# Editing a minibinder against adenine DNA glycosylase

The target was a bacterial adenine DNA glycosylase.

Target sequence: MSRLEQIVEPLLAWYEKNARDLPWRHGVTPYRVWISEIMLQQTRVEAVKGYFERFMQALPDVESLSSVEEKRLLKLWEGLGYYSRARNLKRAAALIMERYGGALPRSCDELLKLPGIGPYTAGAIASIAYGLAEPAVDGNVLRVLTRLEDDHSDIADAAVKRAAEKKLRAVIPQGRAGAFNSAMMELGATICGPNGPPECLCCPLRPLCIGYANGTAGDLPVKAAKKPRRIEERTVLVLTRDALLAVRRRPARGLLAGMWELPSVEGRLDDTKVIEAVRGFGLAPLRIAPLGDAKHIFTHVEWHMTGWRVTVEEPLEKEGLEWIDPRRLQSDYPLPSAFRAYLTLWEQL

Starting binder sequence: MAKKQKASKELREKLESIYDLVNSEKADLEVERENGKPKLFVEYKEDEDDDEYENEIIDLDGVDEETLREIVKRLFNADEEETDEILR

All structures and binding outcomes here were predicted by computation, not measured.

## Candidate 1: D to K at position 20, E to Q at 25

In the starting binder, the first baseline, D20 on helix 1 formed a salt bridge with target R44, and loop residue E25 rested against target H300. Predicted binding deteriorated after these edits, which were dropped. The candidate could not be placed reliably on the target. Lysine may have repelled R44, although neither edit was tested alone.

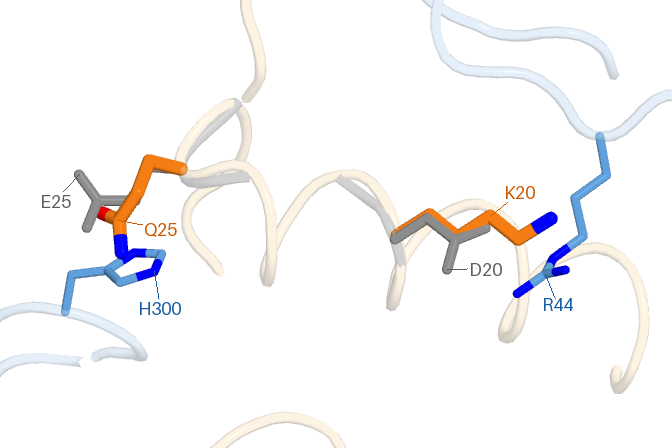
D to K at 20 and E to Q at 25 on the earlier pose, with old side chains gray, new ones orange, and target R44 and H300 blue. These views use one predicted model apiece and draw its polar contacts as dashes; the text follows the consensus of the predictions, so the two can differ.

## Candidate 2: E to D at position 54

Binder E54, on strand 3, lay against target Y82, Y83 and S84, hydrogen-bonded to the Y83 and S84 backbone, and paired with target R87. The predicted outcome was an improvement, making this the baseline. D54 kept the backbone bonds and added one to the S84 side chain, though the R87 salt bridge disappeared, as did binder N23's bond to target K226. The shorter acid probably fitted the hydrogen-bond donors around S84 better.

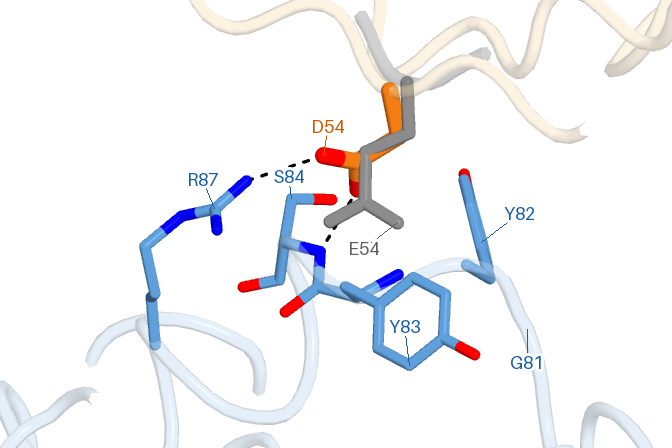
E to D at 54, beside target Y82, Y83, S84 and R87.

## Candidate 3: E to S at position 30, V to F at 31

On binder strand 1, E30 contacted target L256 and F298 and hydrogen-bonded to H296, while V31 grazed target H296 and S337. Modelling suggested better binding, and both edits were kept. S30 retained only the F298 contact, and F31 merely brushed S337. Removing a charge beside hydrophobic residues might have helped, but the contacts offered no clear explanation.

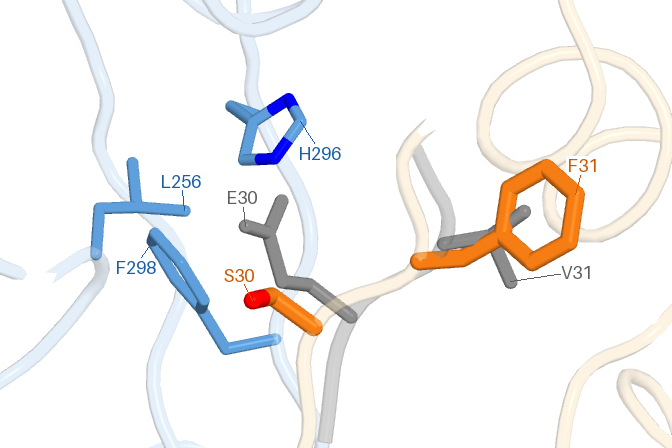
E to S at 30 and V to F at 31, with target L256, H296 and F298.

## Candidate 4: K to Y at position 14, F to H at 41

Binder K14, on helix 1, skimmed target G79 through G81, and F41, on strand 2, met target M259. The candidate was predicted to enhance affinity and became the baseline. Y14 settled against target Q42, while H41 stayed on M259. Either the new aromatic contact or the more polar ring at 41 could have contributed.

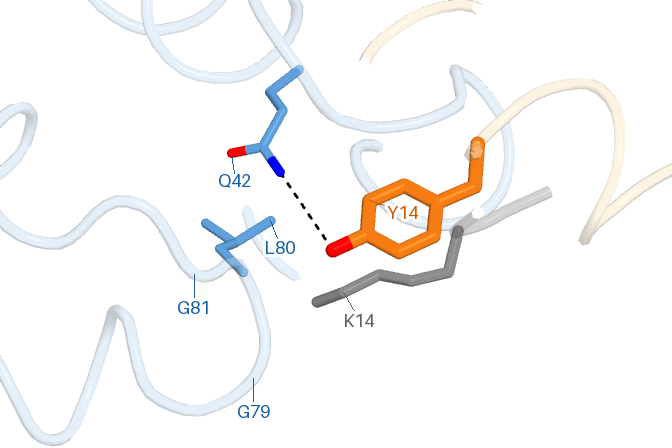
K to Y at 14, with target Q42, G79, L80 and G81.

## Candidate 5: D to E at position 20

In this baseline, binder D20 had no persistent target contact. The prediction was essentially no change in affinity, so D20 stayed. E20 found no lasting partner either, which probably made its extra length irrelevant.

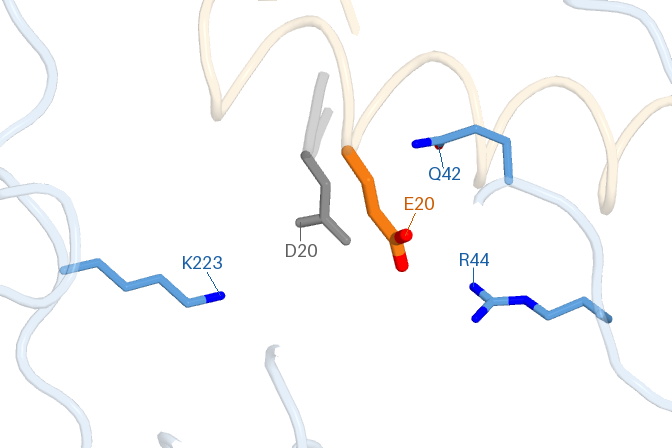
D to E at 20, with target Q42, R44 and K223.

## Candidate 6: S to T at position 17, N to D at 23

On binder helix 1, S17 touched target Q42 and hydrogen-bonded to its backbone, while N23 lacked a stable partner. Against the baseline, the computed effect on binding was neutral, and neither edit was kept. T17 still touched Q42 but lost the bond, and D23 formed salt bridges with target K223 and K226. Gain and loss may have cancelled.

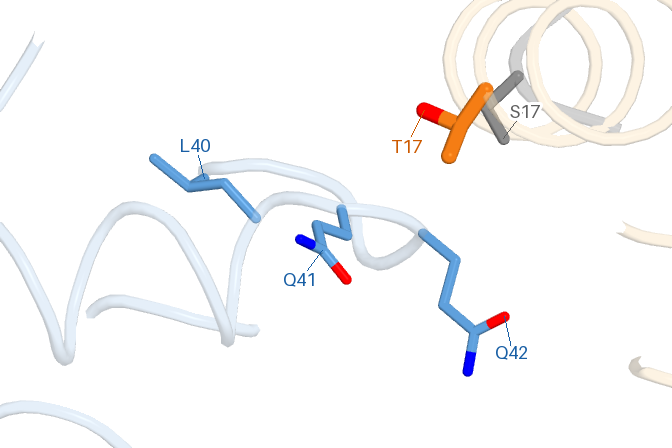
S to T at 17, with target L40, Q41 and Q42.

## Candidate 7: D to P at position 50

The backbone of binder loop residue D50 hydrogen-bonded to target R253. Predicted binding remained comparable, and the baseline stood. P50 leaned on R253 instead, and the binder shifted, bringing its Y14 against target T43 and R44 and into a bond with the Q42 backbone. The rearrangement apparently exchanged contacts of similar value.

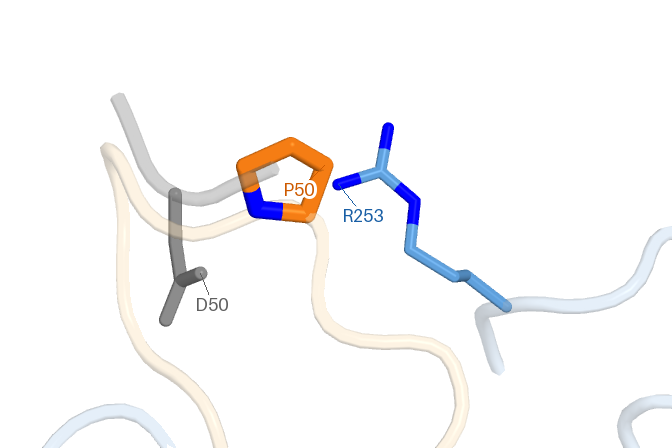
D to P at 50 near target R253, with the old binder overlaid on the new pose.

## Candidate 8: L to M at position 21, D to H at 51

Binder L21, on helix 1, touched target Q42, and loop residue D51 bonded through its backbone to target R253. The modelled outcome was no appreciable change, so both edits were set aside. M21 additionally reached target Y82, as did binder Y53, and H51 moved to target G116. Losing the salt bridge between binder E52 and target R87 may have offset this packing.

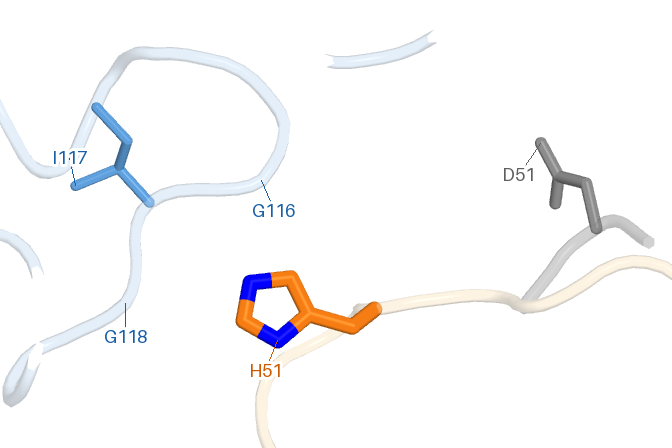
D to H at 51 near target G116, I117 and G118, with the old binder overlaid on the new pose.

## Candidate 9: F to E at position 76

Binder F76, on helix 2, nestled against target F298 and T299, with its backbone bonded to target R229. Modelling suggested far poorer binding, and F76 was retained. No dependable arrangement of the complex emerged. Replacing the ring with a carboxylate probably removed a hydrophobic anchor and introduced a charge that was costly to bury.

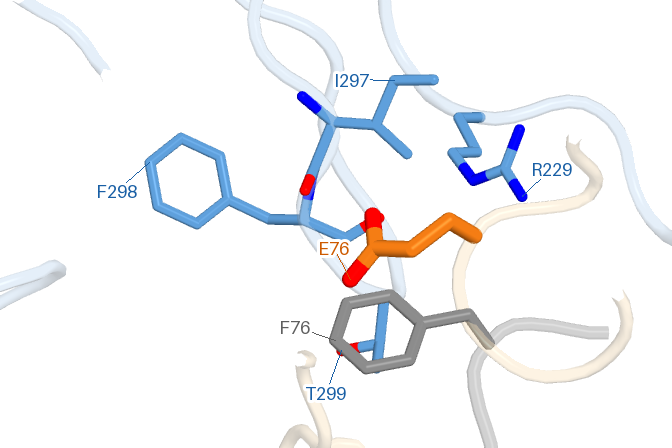
F to E at 76 on the earlier pose, with target R229, I297, F298 and T299.

## Candidate 10: Q to K at position 5, S to D at 30

Binder loop residue Q5 made no lasting contact, and S30 touched target F298. The candidate was predicted to preserve affinity and was not adopted. K5 stayed unengaged, while D30 recovered the original glutamate's contacts with target L256 and H296. Those contacts seemed to add little, and an acid here was apparently tolerable.

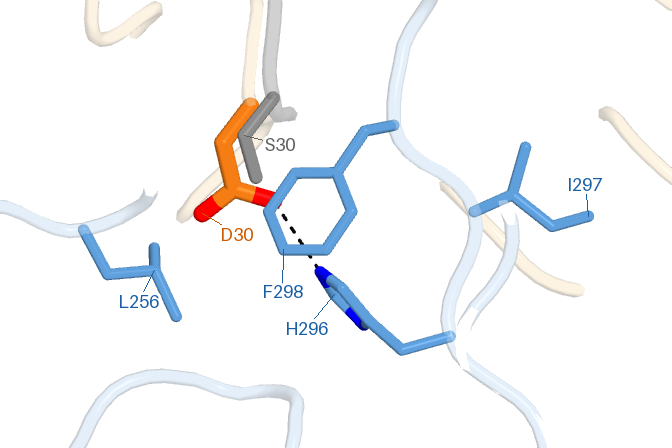
S to D at 30, with target L256, H296, I297 and F298.

## Candidate 11: F to Y at position 31, E to P at 46, E to K at 48, D to E at 54

Binder F31 grazed target S337, loop residue E46 grazed target Y82, and nearby E48 had no regular partner. Binder D54 contacted target Y82 and Y83 and bonded to the Y83 and S84 backbone. The prediction was about the same affinity, leaving the baseline in place. Y31 remained marginal, P46 and K48 were unengaged, and E54 kept the backbone bonds, adding one to Y82. In this combination, either acid seemed to serve at 54.

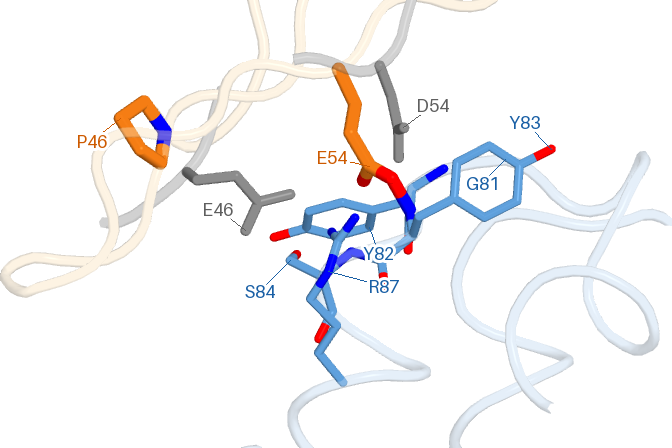
D to E at 54 and E to P at 46, with target Y82, Y83, S84 and R87.

## Candidate 12: Y to K at position 14, R to F at 33, E to I at 34, Y to E at 53

Binder Y14 rested on target Q42, and loop residue Y53 on target R253. On strand 1, binder R33 and E34 only brushed target R340 and M259, respectively. Against the baseline, the predicted effect was an improvement, and all four edits were carried forward.

F33 made a backbone-to-backbone hydrogen bond with target S337, and I34 lay against target M259 and P334. Neighbouring binder E32 gained bonds to target H296 and the A338 backbone. The restored K14 bonded to target G79's backbone, E53 scarcely reached R253, and binder V22 and D28 lost some contact with target H300. A closer strand fit, with isoleucine suiting a nonpolar patch, plausibly outweighed the losses, though no edit was isolated.

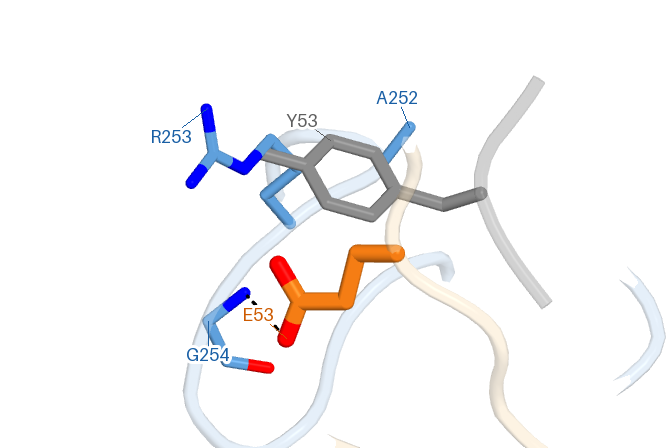
Y to E at 53, with target A252, R253 and G254.

## Candidate 13: N to L at position 35, E to R at 43, K to E at 45, E to D at 53

Binder N35, in a loop, and E43, on strand 2, hydrogen-bonded to the target backbone at Q330 and G254, respectively. In the binder's loops, K45's backbone bonded to target Y82, and E53 skirted target A252 and R253. Predicted binding deteriorated, and the edits were discarded.

L35 touched target S331 and P334, and R43 touched target G254 and L255, both without hydrogen bonds. Little changed at 45 and 53. Binder E85 gained a salt bridge to target K295, but binder F33 lost its backbone pairing with S337. The missing hydrogen bonds may have explained the decline.

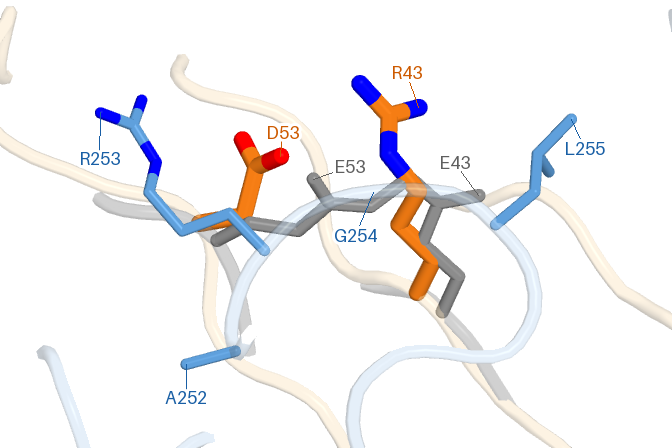
E to R at 43 and E to D at 53, with target A252 through L255.

## Candidate 14: A to N at position 27

Binder A27, on strand 1, made only glancing contact with target T299 and H300. The predicted outcome for binding was a loss, so alanine stayed. N27's backbone bonded to H300, while target Y82 gained contact with binder L21 and lost it with binder E46. These changes did not explain the result.

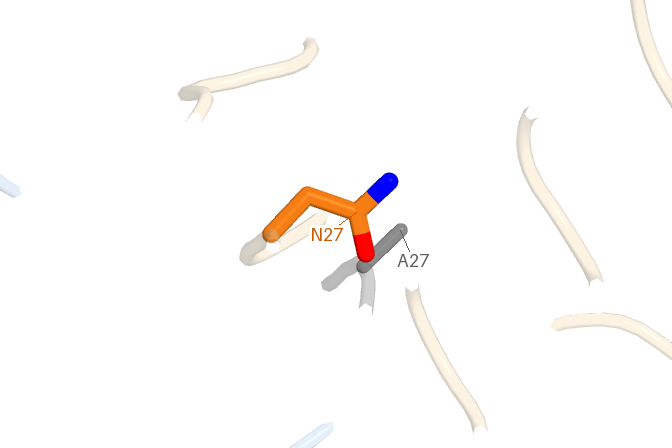
A to N at 27, with no target residue near enough to draw.

## Candidate 15: A to F at position 27, E to D at 46, D to L at 47, E to K at 52

Binder A27 bordered target T299 and H300. Among binder loop residues, E46 lay on target Y82, D47 had no consistent partner, and E52 formed salt bridges with target R87 and R91. Modelling suggested far poorer binding, and the baseline stood.

K52 lost its partners, and D46 and L47 hardly reached the target. F27's backbone bonded to H300, but binder V22 lost hold of target T299 and H300. Charge reversal beside the arginines and added bulk at 27 were both plausible causes.

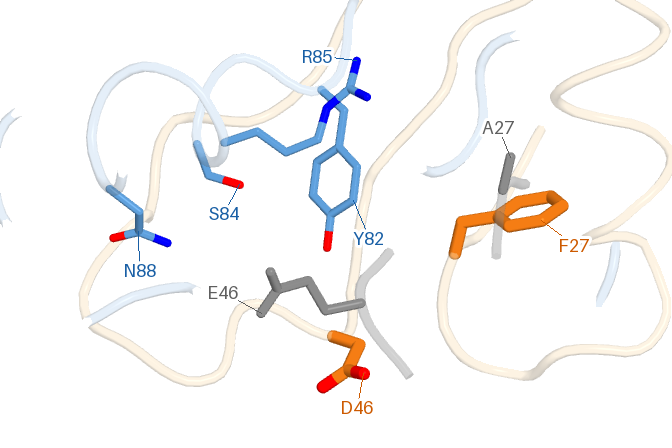
E to D at 46 and A to F at 27, with target Y82, S84, R85 and N88.

## The resulting design

Candidate 12 was the best overall, with a confidently modelled interface and far better predicted binding than the start. It carried E to S at position 30, V to F at 31, R to F at 33, E to I at 34, F to H at 41, Y to E at 53 and E to D at 54.

Final binder sequence: MAKKQKASKELREKLESIYDLVNSEKADLSFEFINGKPKLHVEYKEDEDDDEEDNEIIDLDGVDEETLREIVKRLFNADEEETDEILR

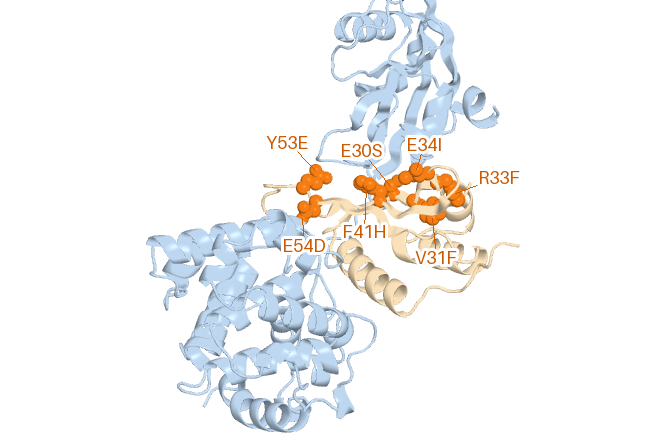
The final complex, with the target pale blue, the binder pale orange and side chains differing from the start as orange spheres.

## What the predictions favored

Single edits supported an aromatic residue at binder position 76 against target F298 and T299, a small alanine at 27, and an acid at 54, probably best aspartate, facing target Y83 and S84.

Grouped edits gave less certain support for a hydrophobic residue at 34 against target M259 and P334, beside the hydrogen bonds from binder E32 and the F33 backbone to target S337. They also favored hydrogen-bonding side chains at 35 and 43, an acid at 20 near target R44, and another at 52 near target R87 and R91.

Extra contacts alone often brought no predicted gain. The predictions argued against an acid at 76 and larger residues at 27, and more tentatively against positive charges replacing the acids at 20, 43 and 52.